A helical minibinder against a Streptomyces SH3 domain-containing protein

The starting design is a 93-residue helical minibinder that lays its first two helices against an SH3 domain-containing protein from Streptomyces.

Target sequence: MSHKLARRAASVALSAGLLAGGSIALAAPASAVGSSACTSSKVYAHGHYANSAPARVANGQSLKFRAGPGKGYTAKGLLTPWTHFYATCSAKNYSWSYGKVTSGVHKGEWGWVYSWGTTLGLPG

Starting design: MTKKELDEQLEKIFKIADEMRKKLFESAKKLGLTEEEIERFVAEMSFAQGFLVEEMNDDEIPEEEVEEYKKKVDETYEKLVEKMKKQVEKNNQ

A model of the two together, with the target as the first chain:
């Protein structure tokens, strides 16, 4: 076992930190981008521009919770209808909102949702 | 296109979108759909309208693209009204 662990440890050193919570600070999530990818400090909410807004996934379909602003970014998970989300800025002509999930299995996680699948895109 | 010009075009786009979602909401109420059904259809409208915005160039929205957007949104509205009518028929079975 220790000989296999040594070989795995050498191999795991190249991918180190998968089990220890993110490669010990030597590797950040490769596809994640934060608020620096926002092109507007505002979100579009209920027909108005706002500095931030509470929202939830609209009824009818789930949204992919993504590492960046666009369908080309890795999905970190799935937010089901009624999952709450607090949006703080946006990109892609307000079509992608950056913020924090505030309910459900992804509560506390930061990431990107398609704005128009949330209550941000509904009448106020 | 300057940022100011782009923002002006986005204002036109979002005004069209907001007015059409409100129109769909009112049509759904007149048809007697439940609040949950109304949100579902209005959200489908929002999703579709937003997809059209996402496809636009990030740096430039010429006036003819605003006009094409309005046409596509009108068509989406009509399709969703037909879906809502079918839902009403289903609810009455």
């Amino acid at each position: 076992m220790s000989h296999k662990l040594a070989r795995r440890a050498a191999s795991v050193a190249l991918s180190a930190g998968l089990l220890a919570g993110g490669s010990i600070a030597l590797a950040a999530p490769a596809s994640a981008v934060g608020s620096s990818a926002c092109t507007s400090s505002k979100v579009y909410a209920h027909g108005h521009y706002a500095n931030s807004a509470p929202a939830r996934v609209a009824n009818g379909q789930s949204l992919k919770f993504r590492a960046g602003p666009g369908k080309g970014y890795t999905a970190k998970g799935l937010l089901t209808p009624w999952t709450h989300f607090y949006a703080t800025c946006s990109a892609k002509n307000y079509s992608w909102s950056y913020g924090k999930v505030t309910s459900g299995v992804h509560k506390g996680e930061w990431g990107w949702v398609y704005s128009w699948g949330t209550t941000l895109g509904l009448p106020g | 296109m300057t940022k100011k010009e782009l923002d002006e075009q986005l204002e036109k786009i979002f005004k069209i979108a907001d007015e059409m979602r409100k129109k769909l909401f009112e049509s759904a109420k007149k048809l007697g759909l439940t609040e949950e059904e109304i949100e579902r259809f209005v959200a489908e409208m929002s999703f579709a309208q937003g997809f059209l915005v996402e496809e636009m160039n990030d740096d430039e929205i010429p006036e003819e693209e605003v006009e094409e957007y309005k046409k596509k949104v009108d068509e989406t509205y009509e399709k969703l009204v037909e879906k809502m009518k079918k839902q009403v028929e289903k609810n009455n079975q």

On the binder's first helix, L10 rests against target N93, E11 hydrogen-bonds to target Y49, and F14 sits among the target aromatics Y44, Y49, Y94 and W116. The second helix runs from the target loop around N59, past W116 and Y114, to the strand carrying S95 and W96. Several hydrogen bonds here involve main-chain atoms, including those from binder G50 and F51 to target Y114.

All structures and effects described here are computed, coming from comparisons of predicted interfaces with no experimental measurement. Each variant is built on the incumbent, the best design so far, and judged against it.

The first variant combines E11N, A43G and G50Q, and is predicted to bind far more weakly. It has no reliable pose. Asparagine shortens the side chain that reached target Y49, glycine removes a helix-favoring alanine near target W116, and glutamine adds bulk where the backbone meets target Y114. Any of these could be responsible, and the starting design stays.

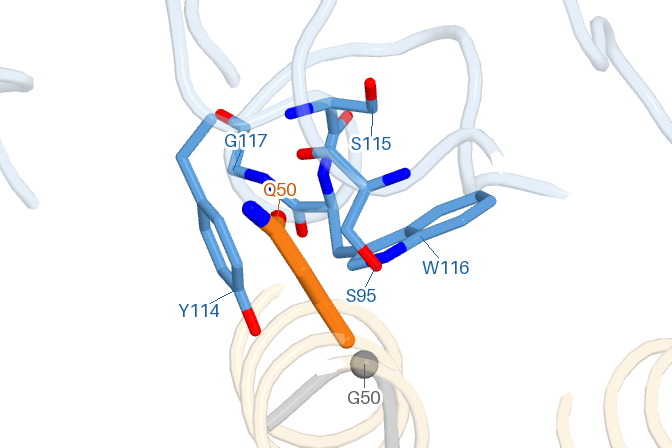
G50Q, laid onto the earlier pose near target S95, Y114 and W116, with the old side chain gray, the new one orange and target residues blue. These views use one predicted model apiece and draw its polar contacts as dashes; only those that persist from model to model count as bonds in the text.

With E36D, V53A and D58E, predicted binding is essentially unchanged. Binder D36 gains a backbone hydrogen bond to target N59, and the longer E58 forms a salt bridge with target K92. However, A53 gives up the valine's light touch on target N93 and S95, and binder F47 loses its backbone bonds to target Y114 and W116. Gains and losses may cancel; none of these substitutions is kept.

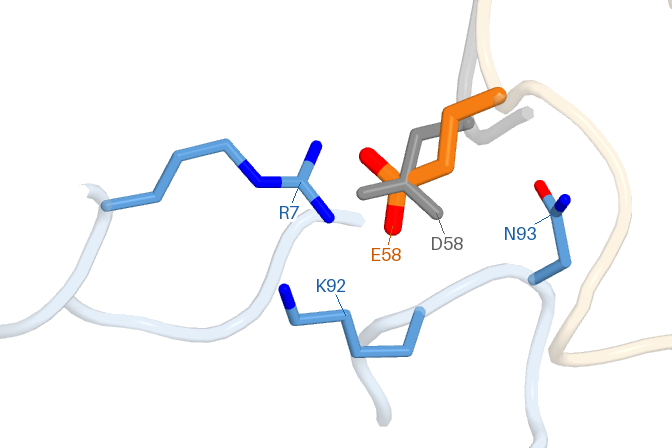
D58E with target R7, K92 and N93.

E11F, on its own, is predicted to bind far more tightly. The glutamate offered a hydrogen bond to target Y49, whereas the phenylalanine lies against both Y44 and Y49, with its backbone bonding to the latter. Covering these tyrosines with a nonpolar ring is probably worth more than an exposed polar contact competing with water. The gain comes even though binder F47 loses its backbone bonds, and this variant becomes the incumbent.

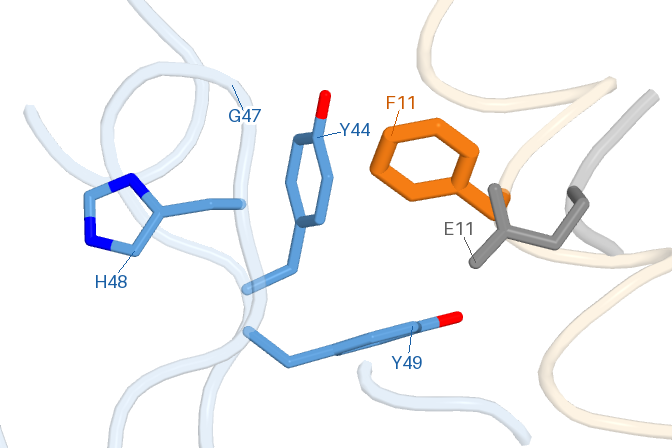
E11F with target Y44, G47, H48 and Y49.

Pairing K3E with E54Q gives much weaker predicted binding. Binder K3 lay against target S40, while the glutamate only grazes T39. Binder Q54 keeps the hydrogen bond to target W96 but moves from Y114 toward S95, and binder D18 loses its packing against target Y44. Both helices seem to loosen, though the two substitutions cannot be separated. The incumbent stands.

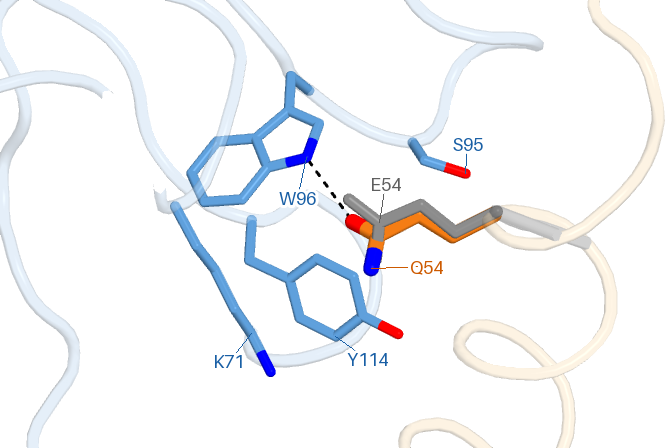
E54Q with target K71, S95, W96 and Y114.

The variant carrying F47L, A48K and T76I is predicted to bind more tightly. Only binder position 47 touches the target consistently: the leucine keeps target Q61 and Y114 while giving up L63 and G117, and binder F51 now settles against Y114. A smaller side chain may let the helix seat better, but K48 and I76, the latter on the third helix, could contribute through the binder's own fold. All three are carried forward.

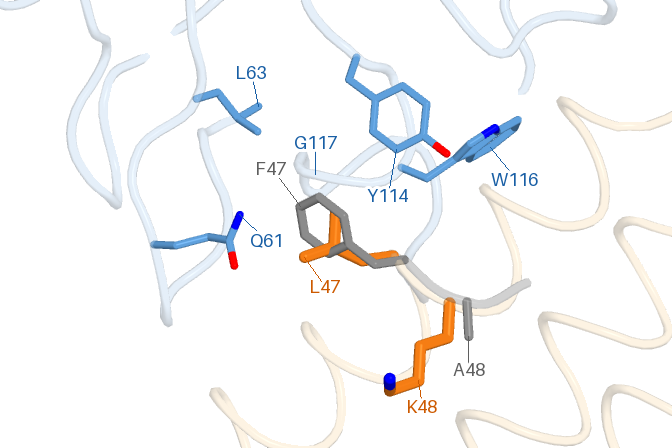
F47L and A48K with target Q61, L63, Y114, W116 and G117.

E19K makes no real difference to predicted binding. This first-helix position has no lasting target contact with either charge, which fits the result. The incumbent keeps its glutamate.

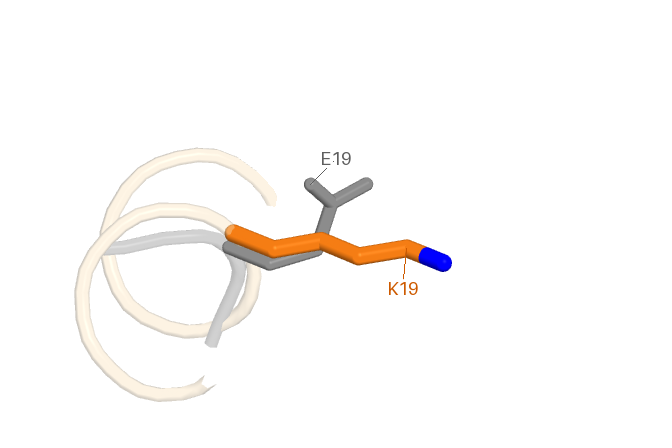
E19K, with no target residue near enough to be drawn.

L10Y weakens the predicted binding. Like the leucine, the tyrosine contacts target N93 and Y94, and it adds a hydrogen bond to N93. But binder N57 loses its own backbone bond to N93, and binder K3 leaves target S40. The larger ring may disturb its neighbors more than the new bond repays, and it is not retained.

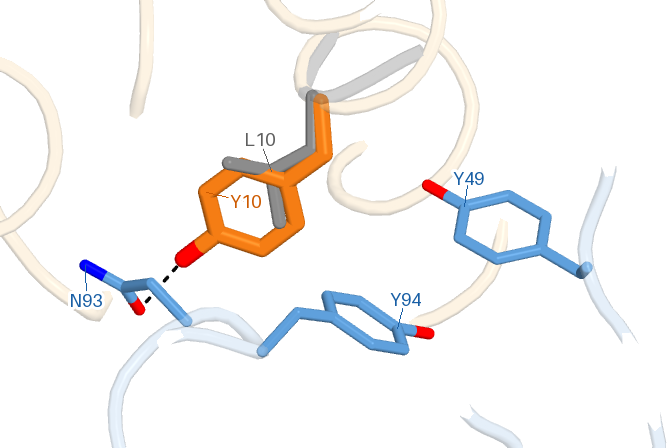
L10Y with target Y49, N93 and Y94.

Next come L10D, E39D and N57D, which together are predicted to bind much more weakly. The complex cannot be placed with confidence. In the incumbent, binder L10 and N57 both engage target N93, so two new carboxylates there might repel each other or resist burial. Shortening binder E39 could also cost its reach to target N59 and W82. The set is dropped without a single identifiable cause.

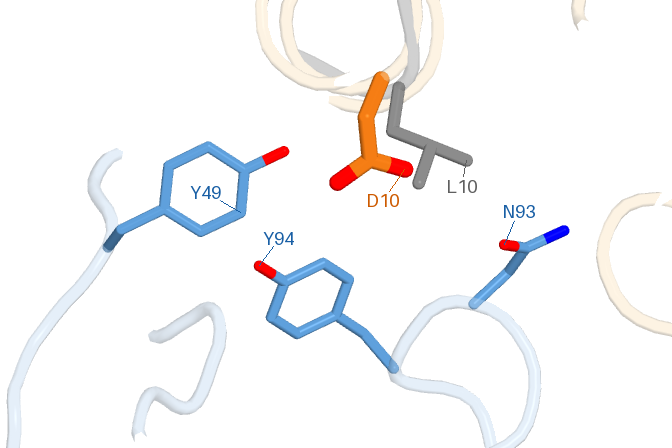
L10D, laid onto the earlier pose, with target Y49, N93 and Y94.

For K30E, the prediction is about level with the incumbent. Neither residue at this late position in the first helix engages the target, so the charge reversal seems to go unnoticed. The lysine stays.

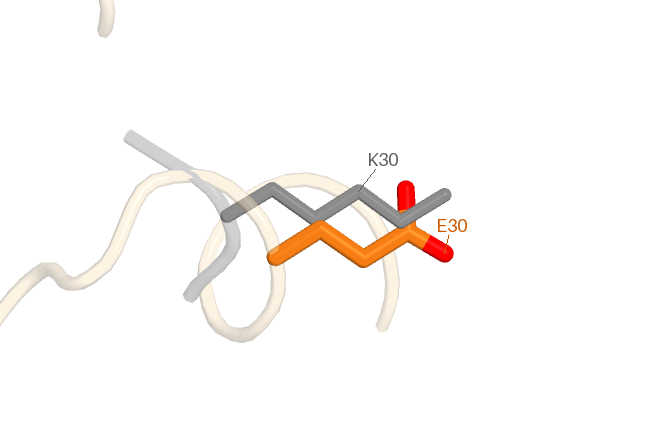
K30E, with no target residue within drawing range.

D18L with E54T is predicted to bind far more weakly, and yields no trustworthy pose. Binder D18 had hydrogen-bonded to target Y44, which a leucine side chain cannot do. Binder E54 had bonded to target W96 and Y114, probably beyond the reach of threonine. A polar anchor on each helix is thus changed at once, and either could matter. Neither substitution is kept.

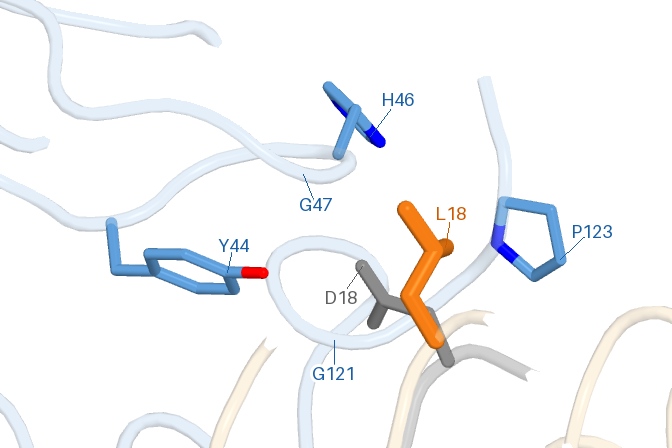
D18L with target Y44, H46, G47, G121 and P123.

Combining R21M, S46N and G50S also gives far weaker predicted binding. The pose shifts, and methionine cannot reproduce the arginine's hydrogen bond to the backbone of target G121. Binder N46 still bonds to the backbone of target W116, while S50 presses against Y114 and W116 and the backbone bonds from binder positions 50 and 51 to Y114 disappear. Even a serine may push the helix away, although the lost arginine is also a candidate. The incumbent is unchanged.

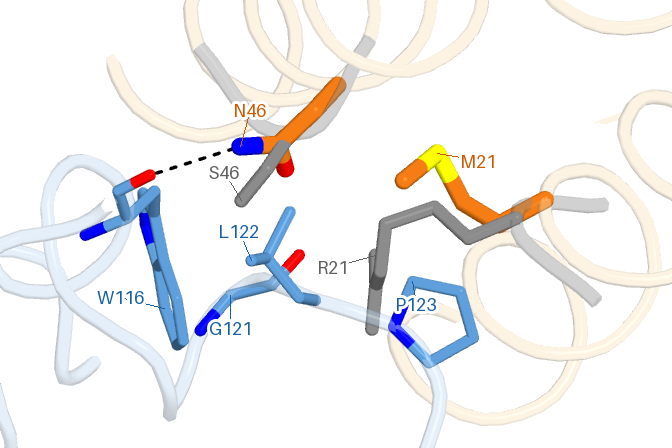
S46N and R21M with target W116, G121, L122 and P123.

L10K is predicted to bind much more weakly. The lysine stays against target N93 but loses Y94, and further up the helix binder D7 lets go of target Y49 and binder K3 of target S40. A new salt bridge from binder E39 to target R56 does not compensate. A long charged side chain appears to suit this spot poorly, so leucine remains.

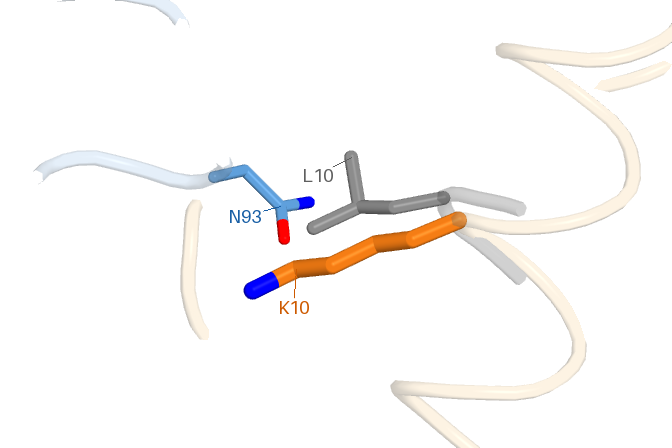
L10K beside target N93, with the old binder laid onto the new pose.

With F11I, predicted binding drops sharply. The isoleucine still touches target Y49, but the contact with Y44 and the backbone bond to Y49 are gone. Hydrophobicity alone seems insufficient: a short, branched side chain does not span the two tyrosines as the flat ring does. Phenylalanine stays.

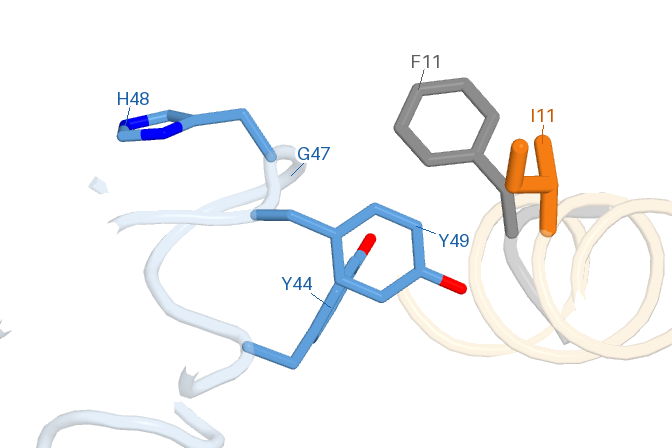
F11I with target Y44, G47, H48 and Y49.

F51E and E55K together are predicted to bind more tightly. Binder E51 keeps the backbone bond to target Y114 but loses the ring's packing, and K55 has no steady target contact. Elsewhere, binder A17 and Q49 close onto target W116 and binder R21 onto target G121, while binder E54 gives up its bond to target W96. The local contacts do not explain the gain. It may reflect a slight reseating, or helix stabilization by a glutamate and lysine one turn apart. This becomes the incumbent.

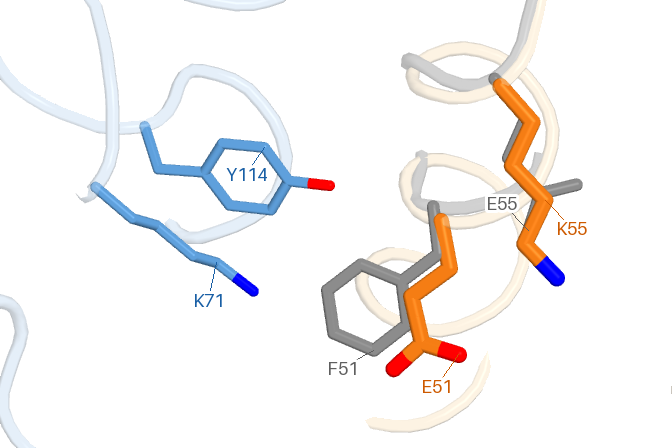
F51E and E55K with target K71 and Y114.

L10T leaves predicted binding about where it was. Threonine preserves the contacts with target N93 and Y94. Binder L6 gains target N93 and binder F11 gains target G47 and H48, while binder D7 and F14 lose packing against target Y49 and binder N57 loses its bond to N93. A compact, uncharged residue seems acceptable here, but the incumbent keeps leucine.

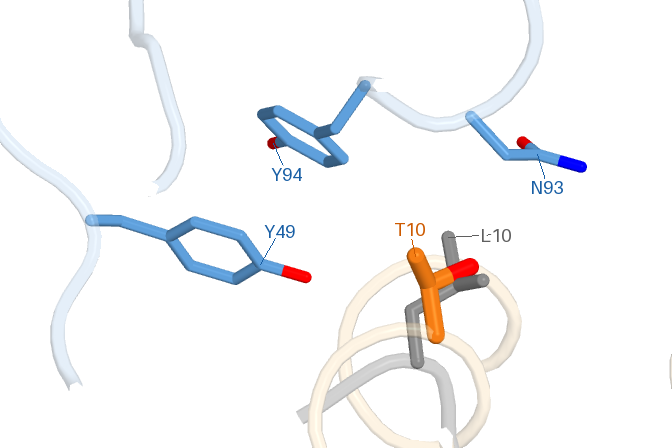
L10T with target Y49, N93 and Y94.

The combination of K22A, E39M and S46G is predicted to bind far more weakly. Binder K22 had only brushed target P123. The other losses look more serious: M39 cannot keep the hydrogen bond to target N59, and G46 loses the bond to the backbone of target W116. Binder A17 and Q49 also withdraw from W116. The missing polar contacts are a plausible cause, though none is tested alone, and the variant is set aside.

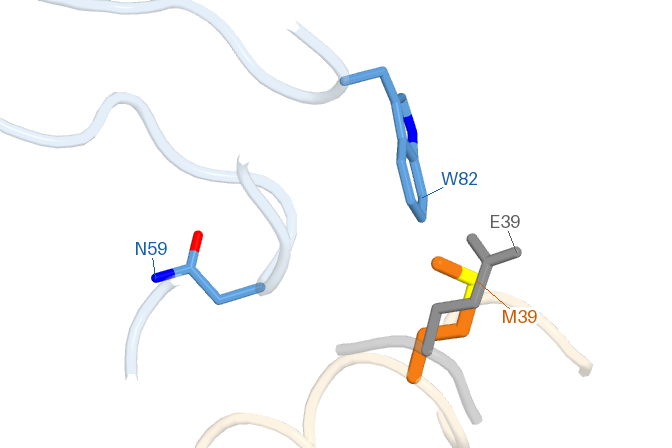
E39M with target N59 and W82.

G50V alone is enough for much weaker predicted binding, with no dependable pose. The glycine lets the second helix approach closely enough for its backbone to bond to target Y114, and a branched side chain probably has no room. That reading also fits the earlier variants containing glutamine or serine here. Glycine is retained.

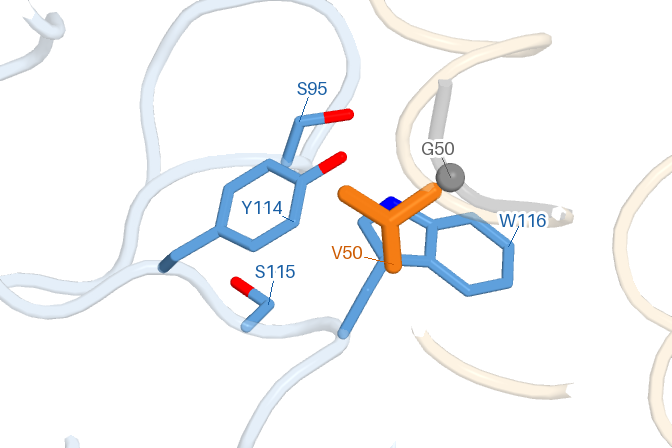
G50V, laid onto the earlier pose, with target S95, Y114, S115 and W116.

S46N, now by itself, is predicted to bind about as well as the incumbent. Asparagine keeps the bond to the backbone of target W116, adds one to the backbone of T118, and touches G121 and L122. Why these additions bring no gain is unclear. The result does suggest that R21M or G50S accounted for the earlier loss in their company. Serine stays.

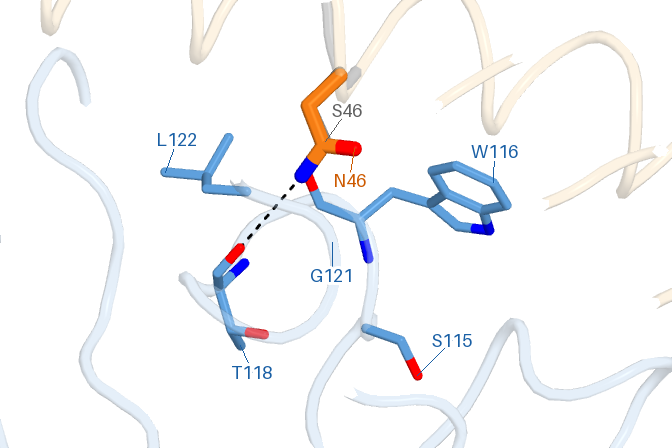
S46N with target S115, W116, T118, G121 and L122.

F11Y, D18N and E51Q together are predicted to bind far more weakly, and no pose is well defined. Each looks conservative, but the tyrosine adds a hydroxyl at the contact with target Y44 and Y49, the asparagine alters the hydrogen-bond partner of Y44, and the glutamine removes a charge near binder K55. Their effects cannot be separated, and none is adopted.

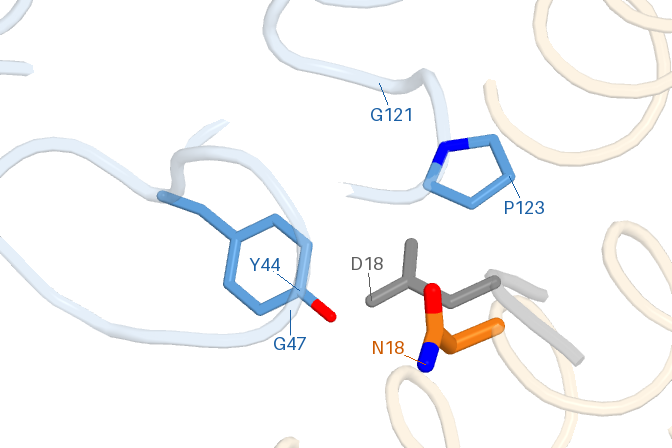
D18N with target Y44, G47, G121 and P123.

The best design overall therefore carries E11F, F47L, A48K, T76I, F51E and E55K. It is predicted to bind far more tightly than the start, with a confidently modelled interface.

Final design: MTKKELDEQLFKIFKIADEMRKKLFESAKKLGLTEEEIERFVAEMSLKQGELVEKMNDDEIPEEEVEEYKKKVDEIYEKLVEKMKKQVEKNNQ

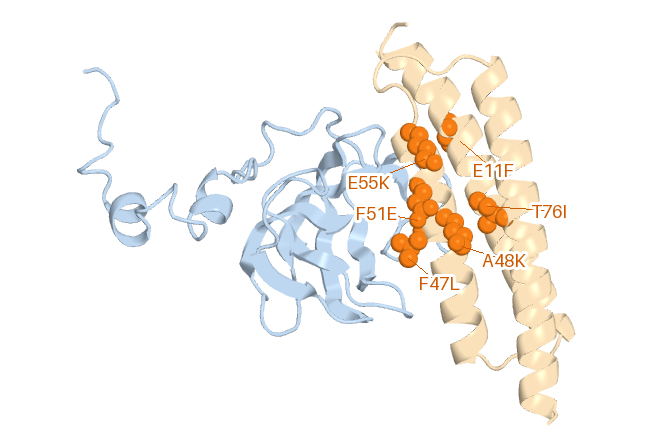
The whole final complex, with the target pale blue, the binder pale orange and the side chains that differ from the start as orange spheres.

The predictions favor a binder that covers the target's aromatic residues and keeps its second helix close to the surface. The clearest preferences are phenylalanine at binder position 11, spanning target Y44 and Y49, and glycine at position 50, whose backbone meets target Y114. Isoleucine at the former and valine at the latter are to be avoided. Binder F14 sits in the same aromatic patch, though it is never varied. Position 10, against target N93 and Y94, accepts leucine or threonine and disfavors tyrosine and lysine.

Around this core, the models favor keeping the binder's polar anchors: D18 to target Y44, R21 to the backbone of target G121, E39 to target N59, E54 to target Y114, and serine or asparagine at 46 to the backbone of target W116. Evidence for the first four comes only from combined substitutions, as does the support for L47 and E51 beside target Y114. Charge reversals at binder positions 19 and 30, away from the interface, are predicted to matter little, and extra hydrogen bonds are no guarantee of tighter predicted binding.